# Fitting a minibinder to a core-binding domain, replacement by replacement

A tryptophan stands out on one helix of this target, a nonpolar landmark in a site rich in arginines. The target is a core-binding (CB) domain-containing protein from Gammaproteobacteria, possibly just one domain of it, and the binder was a 64-residue miniprotein with three helices. All structures and outcomes here were computed, and none was tested by experiment.

Target sequence: MDDIPVPLPSTPTRFMDRFRAFIRARQLAYRTETTYCLWVREFIRFHGKRHPESMGAVEVNQWLSHLANNRNVAVNTQKTALNAVVFMYHQFLGRELGELQFSRVGTHERGISSPLDMAASGPGF

Starting binder: PPPSPAEEERRRRWWFEPDPEDERIHSNMLLALRILASGLAPDVDGSNPERFGALYDRVARARQ

The predicted pose of the binder on its target:
């Protein structure tokens, strides 16, 4: 059995330790805890380890667009990434992100493209 | 007023001290995402956080 919970200090002071402790206090499944921590680490890392309180919907949209366009992350997987970050902001930090908009800018085509596909995923107008 | 340079430095350090696992975790995360994108884990719905977490754990364990 390799599903041993990550050890936590009894008085967590670092952001990721506090976030993980918060998830455990809500009695979420351990693998959900793992997933949320992974996505939050990736989001913060993408922006040069800026504190989440200095970031918002713009930074989330930039990150999700990067996942879609540069990492080929499928929409369903992007939903998990989004849910993890929204959980951090809304539940853990007590902040609302507001309306999120992100676009899929092209695909991995270098010479083959559907350039109008991104307009269909835009905010609508 | 805008935060001082010292406050910005403290905010950057809030994350961690240098963590030798940070690059390994990132590398494992990228591999898990590539496995999902390529269809090599058809039992994993990337929208299910428990199944995504299980995929990550399998990757991390295989690369130890």
């Amino acid at each position: 059995m390799d599903d041993i919970p990550v050890p936590l200090p009894s008085t967590p002071t670092r952001f990721m330790d506090r976030f993980r402790a918060f998830i455990r206090a809500r009695q979420l499944a351990y693998r959900t805890e793992t997933t949320y921590c992974l996505w939050v680490r990736e989001f913060i890392r993408f922006h040069g380890k800026r504190h989440p309180e200095s970031m918002g919907a713009v930074e989330v949209n930039q990150w999700l667009s990067h996942l879609a366009n540069n990492r080929n992350v499928a929409v369903n997987t992007q939903k998990t990434a989004l849910n993890a970050v929204v959980f951090m902001y809304h539940q853990f930090l007590g902040r609302e992100l507001g309306e999120l908009q992100f676009s899929r800018v092209g695909t991995h085509e270098r010479g083959i493209s559907s350039p109008l596909d991104m307009a269909a995923s835009g905010p609508g107008f | 007023p805008p935060p001082s340079p010292a406050e910005e430095e403290r905010r950057r350090r809030w994350w961690f001290e240098p963590d030798p696992e940070d690059e390994r975790i990132h590398s494992n995360m990228l591999l898990a995402l590539r496995i999902l994108a390529s269809g090599l884990a058809p039992d994993v719905d990337g929208s299910n956080p428990e199944r995504f977490g299980a995929l990550y754990d399998r990757v991390a364990r295989a690369r130890q």

Each trial made replacements in the binder and was compared with the best design so far.

## 1. Helix 2 and the following loop

The replacements p.Ala37Tyr/p.Asp45Gln/p.Gly46Lys/p.Ser47His were strongly disfavored by the calculation. The backbone of binder residues 46 and 47 had hydrogen-bonded to target Thr80, with Ser47 also bonding to target Asn76. Larger side chains may have crowded this close approach, but the variant had no reliable pose to inspect.

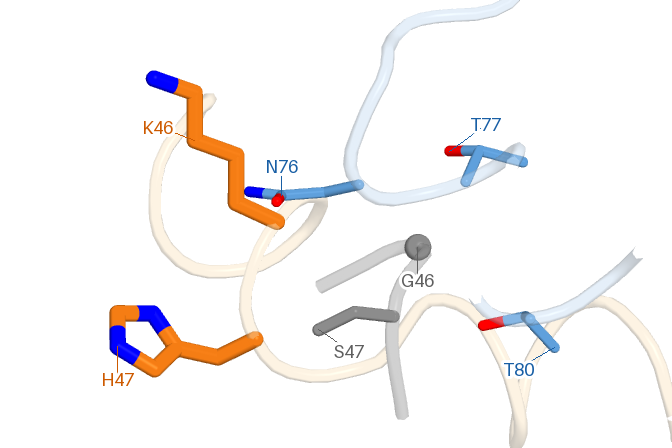
Binder p.Gly46Lys/p.Ser47His overlaid on the earlier pose near target Asn76, Thr77 and Thr80, with old side chains gray, new ones orange and target residues blue. Dashes in these pictures mark polar contacts in a single prediction; the text goes by what most predictions agree on, which may be fewer bonds.

## 2. Position 54

With p.Ala54Tyr, computed binding was essentially unchanged. In helix 3, the tyrosine lay against target Arg31 just as the alanine had, so the larger ring apparently added little. Ala54 stayed.

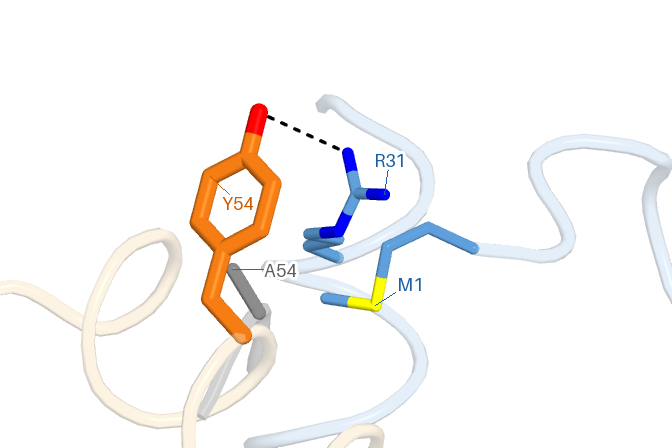
Binder p.Ala54Tyr beside target Met1 and Arg31.

## 3. Helices 1 and 3

Computed binding fell steeply with p.Trp14Leu/p.Phe52Met/p.Gly53Trp/p.Asp57Trp, and no dependable pose emerged. Binder Trp14 had rested on target Phe15, Ile44, His51 and Pro52, and binder Phe52 on target Thr35 and Trp39. Losing those rings could have been costly, as could adding bulk where binder Gly53 hydrogen-bonded to target Thr35.

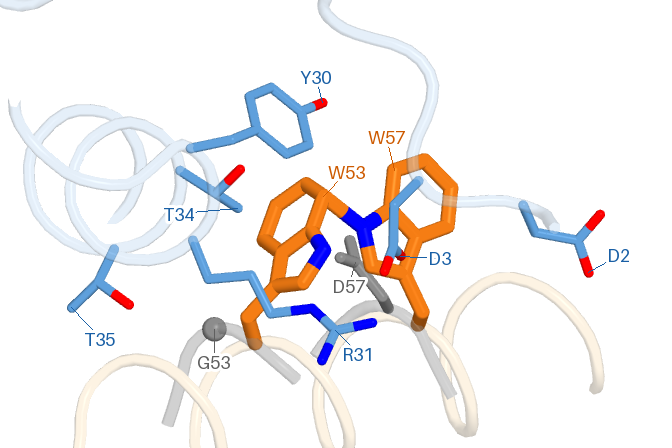
Binder p.Gly53Trp/p.Asp57Trp superimposed on the earlier pose near target Tyr30, Arg31, Thr34 and Thr35.

## 4. Helices 2 and 3

The set p.Glu23Arg/p.Leu36Met/p.Phe52His/p.Arg61Ala was expected to hurt badly and left the binder's placement uncertain. Binder Glu23 had formed a salt bridge with target Arg45, which an arginine would tend to repel. Histidine also offered target Trp39 a more polar partner than phenylalanine. Either could have contributed.

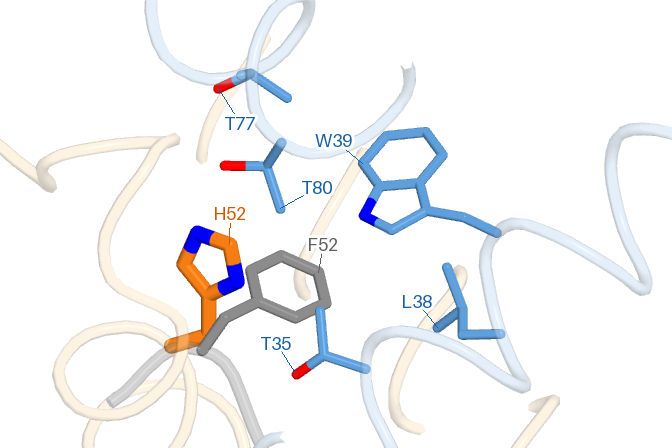
Binder p.Phe52His among target Thr35, Leu38, Trp39, Thr77 and Thr80.

## 5. Positions 47 and 50

The calculation disfavored p.Ser47His/p.Glu50Pro. Binder Ser47 had engaged target Asn76 and Thr80, and binder Glu50 had leaned on target Ala29 and Arg31; neither new residue kept a lasting contact. The pose shifted, and binder Gly46 and Pro49 lost their backbone hydrogen bonds, suggesting that this stretch helped seat the binder.

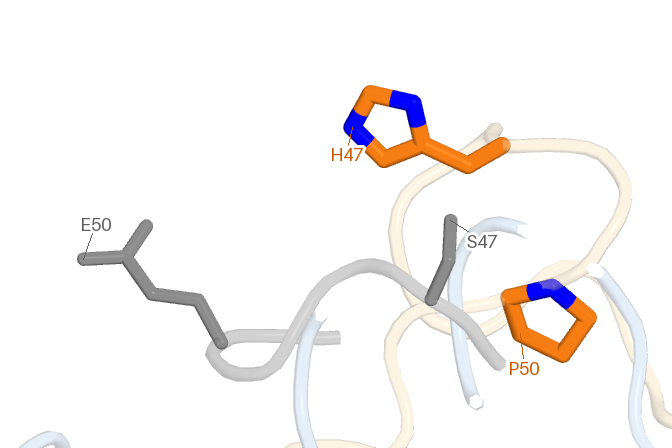
Binder p.Ser47His/p.Glu50Pro, with the old binder laid onto the new pose and no target residue near enough to draw.

## 6. Position 57

Computed binding went up with p.Asp57Leu, and this became the best design so far. The helix 3 aspartate had formed a salt bridge with target Arg31. Leucine instead settled against target Tyr30 and Thr34, and binder Tyr56 also reached that threonine, although binder Leu33 lost target Val73. An exposed salt bridge competes with water, so covering a ring and a methyl group was plausibly worth more.

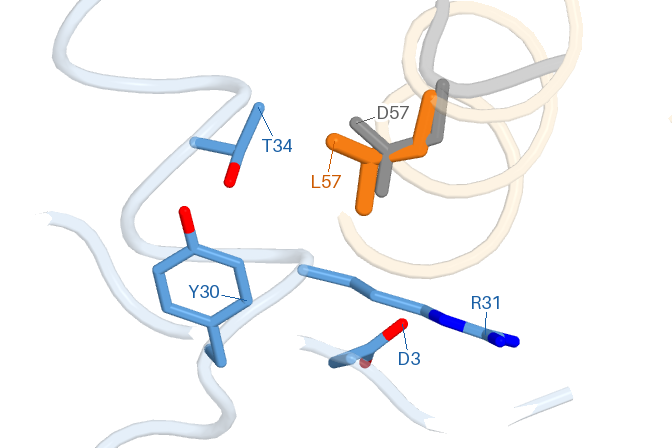
Binder p.Asp57Leu with target Asp3, Tyr30, Arg31 and Thr34.

## 7. Positions 13, 47, 50 and 57

The combination p.Arg13Glu/p.Ser47Thr/p.Glu50Asp/p.Leu57Met was heavily disfavored by the calculation. Binder Glu13 gained a salt bridge with target Arg18, and binder Asp50 still met target Arg31. However, position 47 lost its backbone hydrogen bond to target Thr80, and the flexible methionine did not hold target Tyr30 and Thr34. Chemically conservative replacements can still disturb a close fit.

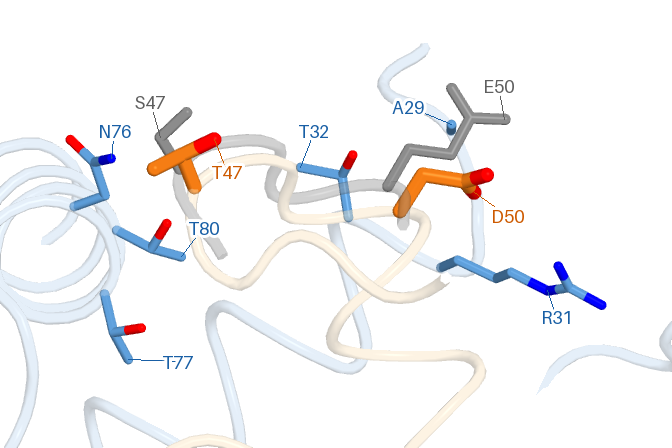
Binder p.Ser47Thr/p.Glu50Asp near target Arg31, Asn76 and Thr80.

## 8. Positions 19 and 57

With p.Asp19Glu/p.Leu57Glu, computed binding went down. Binder loop residue 19 gave up only a faint contact with target Arg41. Binder Glu57 merely grazed target Tyr30, Arg31 and Thr34, and binder Tyr56 lost that threonine. The missing leucine packing seemed the likelier cause.

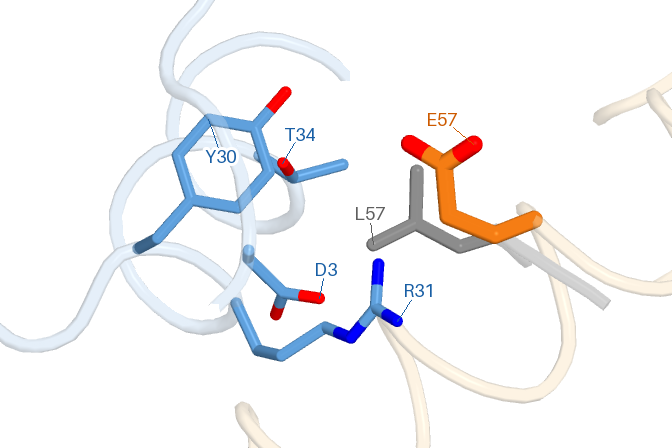
Binder p.Leu57Glu facing target Asp3, Tyr30, Arg31 and Thr34.

## 9. Position 30

The calculation was indifferent to p.Leu30Asp. This helix 2 position traded packing against target Arg71 for a salt bridge with it. Arginine offers both a hydrocarbon stalk and a charged tip, and the two ways of meeting it appeared comparable. Leu30 was retained.

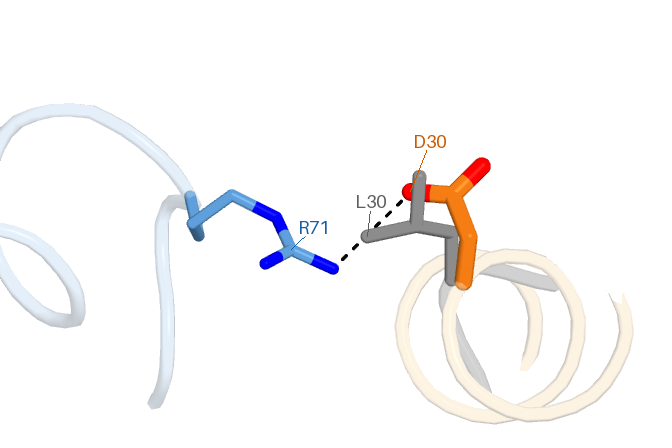
Binder p.Leu30Asp next to target Arg71.

## 10. Position 16

The replacement p.Phe16Asp was expected to make little difference and was not kept. The loop phenylalanine had lain against target Lys49, whereas aspartate found no stable partner despite its complementary charge. The ring evidently contributed little.

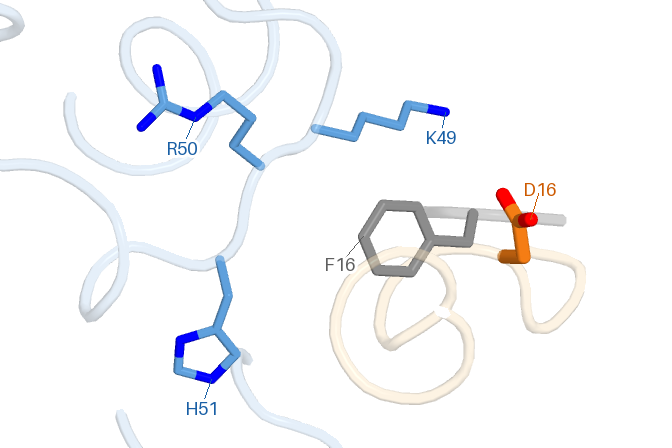
Binder p.Phe16Asp near target Lys49, Arg50 and His51.

## 11. Positions 13 and 22

Computed binding held level with p.Arg13Leu/p.Asp22Asn, so neither was adopted. Binder residue 13 stayed at the fringe, now brushing target His51. In helix 2, asparagine turned the salt bridge with target Arg41 into a hydrogen bond, suggesting that a neutral polar group could serve there.

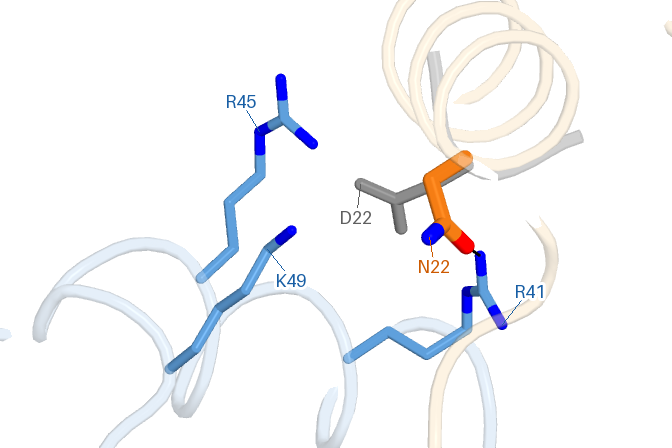
Binder p.Asp22Asn with target Arg41, Arg45 and Lys49.

## 12. Positions 13, 16, 45 and 57

The set p.Arg13Ser/p.Phe16Glu/p.Asp45Glu/p.Leu57Ile was expected to hurt. The first three new residues made little or no contact. Isoleucine only skimmed target Asp3 and Arg31, leaving the Tyr30 and Thr34 patch that leucine had covered. Its branch nearer the backbone may have fitted less well, though the trial did not isolate this.

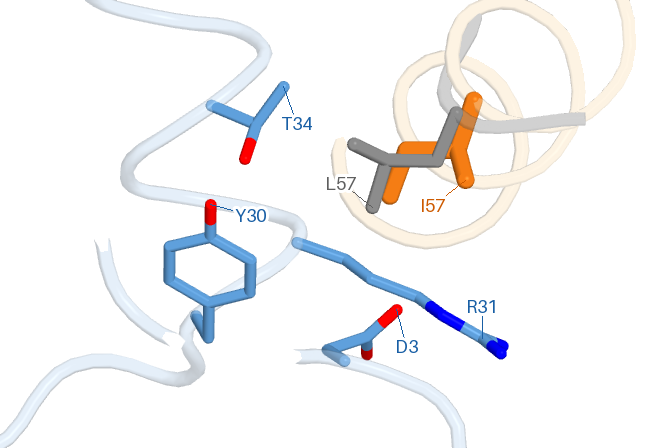
Binder p.Leu57Ile beside target Asp3, Tyr30, Arg31 and Thr34.

## 13. Positions 15 and 46

The calculation favored p.Trp15Phe/p.Gly46Pro, and both were carried forward. In helix 1, the smaller ring gave up packing on target Phe15 and Met16 and only lightly met target Ile44 and Lys49. Binder Pro46 kept the backbone hydrogen bond to target Thr80 and added packing on target Thr77. Proline may also have stiffened the loop, making it the likelier contributor, but it was never tried alone.

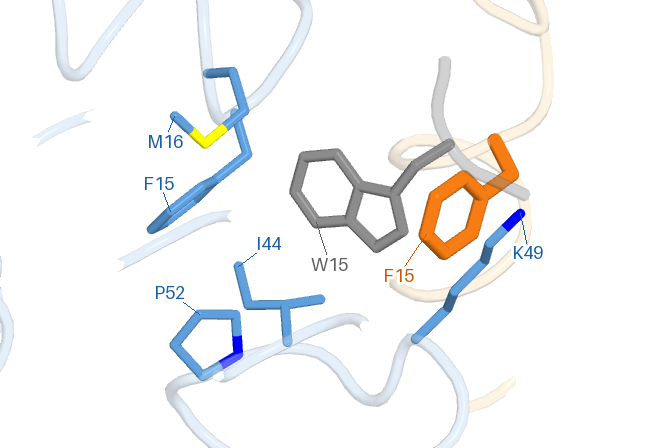
Binder p.Trp15Phe among target Phe15, Met16, Ile44, Lys49 and Pro52.

## 14. Positions 17, 22, 50 and 52

Computed binding dropped sharply with p.Glu17Pro/p.Asp22Asn/p.Glu50Ser/p.Phe52Gln, and no trustworthy pose remained. Asparagine at binder position 22 had been tolerated earlier. Suspicion fell more on helix 3, where Glu50 had met target Ala29 and Arg31, and where polar glutamine replaced the ring lying on target Thr35 and Trp39.

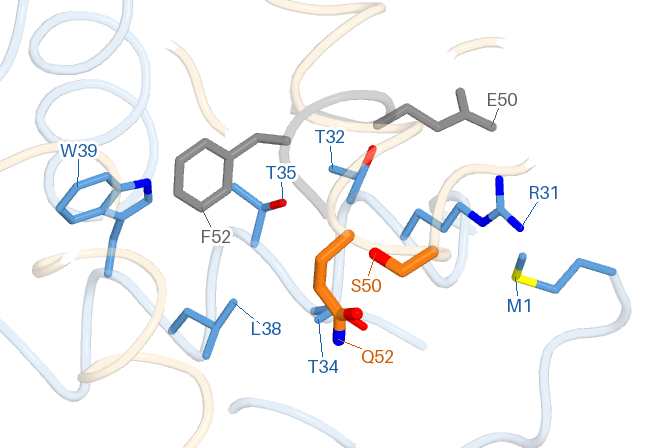
Binder p.Glu50Ser/p.Phe52Gln overlaid on the earlier pose near target Arg31, Thr35, Leu38 and Trp39.

## 15. Positions 15, 16, 22 and 30

The replacements p.Phe15Trp/p.Phe16Gly/p.Asp22Glu/p.Leu30Asp were expected to help and gave a new best design so far. The restored tryptophan covered target Met16, Ile44 and Lys49. Binder Glu22 paired with target Lys49 instead of Arg41, and binder Asp30 with target Arg71.

Beside the new glycine, helix 1 engaged more closely: binder Trp14 gained a backbone hydrogen bond with target Phe15 and, like binder Arg11, packed against target Lys49. Glycine's flexibility may have allowed this, but the credit belonged to the group, and Asp30 alone had been neutral.

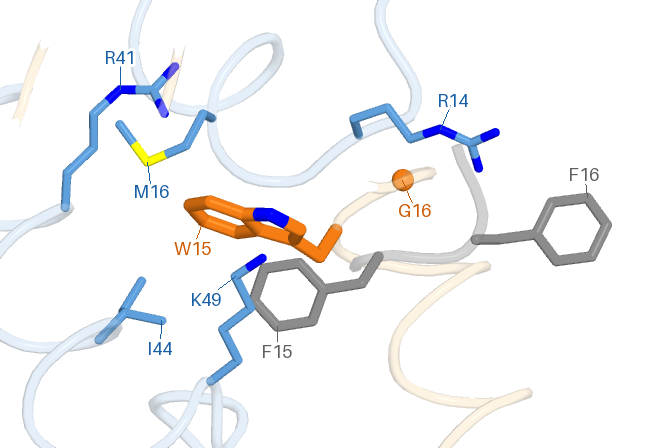
Binder p.Phe15Trp/p.Phe16Gly with target Arg14, Met16, Arg41, Ile44 and Lys49.

## 16. Position 57

With p.Leu57Gln, computed binding went down. Leucine had sat against target Thr34, while glutamine made only glancing contact with target Asp3, Tyr30 and Thr34. This lone replacement supported the inference that the spot suited a well-fitting nonpolar side chain.

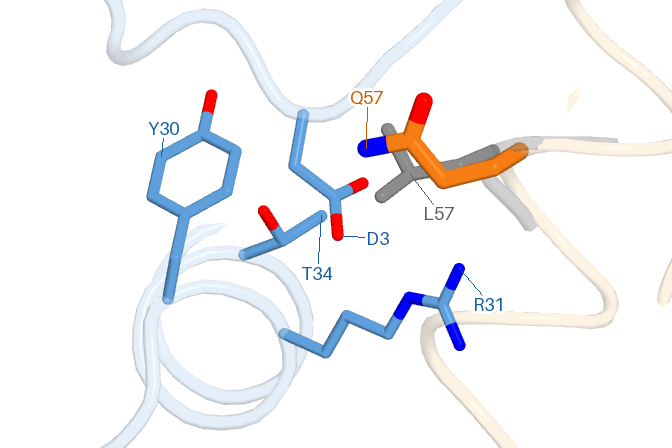
Binder p.Leu57Gln near target Asp3, Tyr30, Arg31 and Thr34.

## 17. Position 49

The replacement p.Pro49Phe was strongly disfavored by the calculation. At the start of helix 3, proline had nestled against target Thr32 and Thr35, with a backbone hydrogen bond to the latter. Phenylalanine held neither, and binder Ser47 lost its bond to target Thr80. New contacts made by binder Trp15 and Asp30 did not compensate. The larger ring probably could not occupy proline's compact niche.

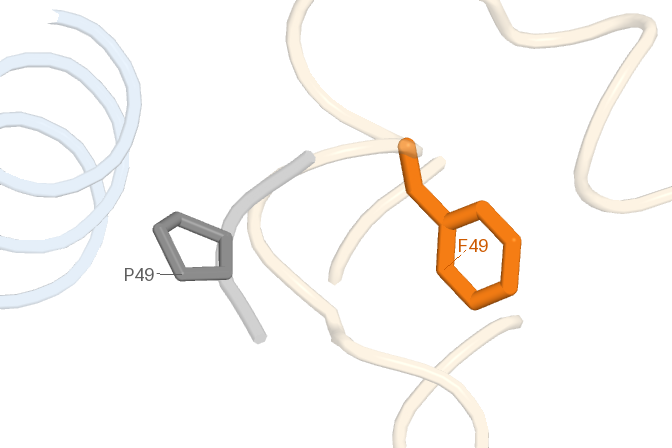
Binder p.Pro49Phe, with the old binder laid onto the new pose and no target residue within drawing range.

## What this target wants from a binder

The best design came from trial 15 and differed from the start by p.Phe16Gly/p.Asp22Glu/p.Leu30Asp/p.Gly46Pro/p.Asp57Leu. Its predicted binding was far better, with a confidently modelled interface.

Final binder: PPPSPAEEERRRRWWGEPDPEEERIHSNMDLALRILASGLAPDVDPSNPERFGALYLRVARARQ

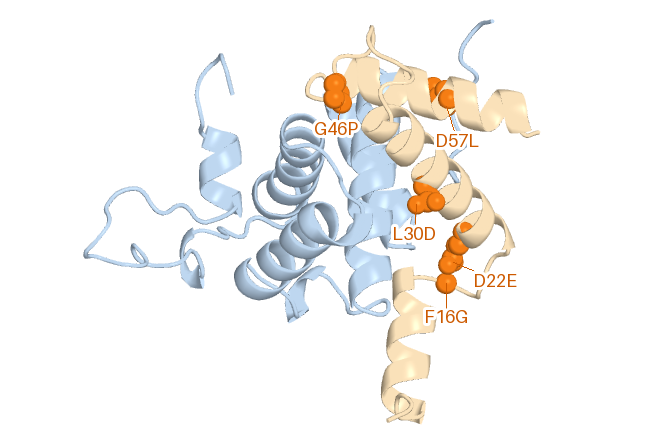
The final complex, with the target pale blue, the binder pale orange and side chains that differ from the start as orange spheres.

The predictions favored a broad nonpolar footprint edged with polar partners. Binder Trp14 and Trp15 covered the region around target Ile44 and Lys49, while binder Met29, Leu33 and Phe52 gathered on target Trp39. Binder Glu22, Glu23 and Asp30 met target Lys49, Arg45 and Arg71, although the charges at 22 and 30 appeared optional. Compact residues at binder positions 46, 47, 49 and 53 accompanied backbone hydrogen bonds to target Thr80 and Thr35. At position 57, facing target Thr34, leucine was preferred.

The predictions argued against a bulky ring at binder position 49 and polar residues at 57. Enlarging 47 or 53, replacing Trp14 or Phe52, and reversing the charge at 23 also looked risky, though these were tested only alongside other replacements.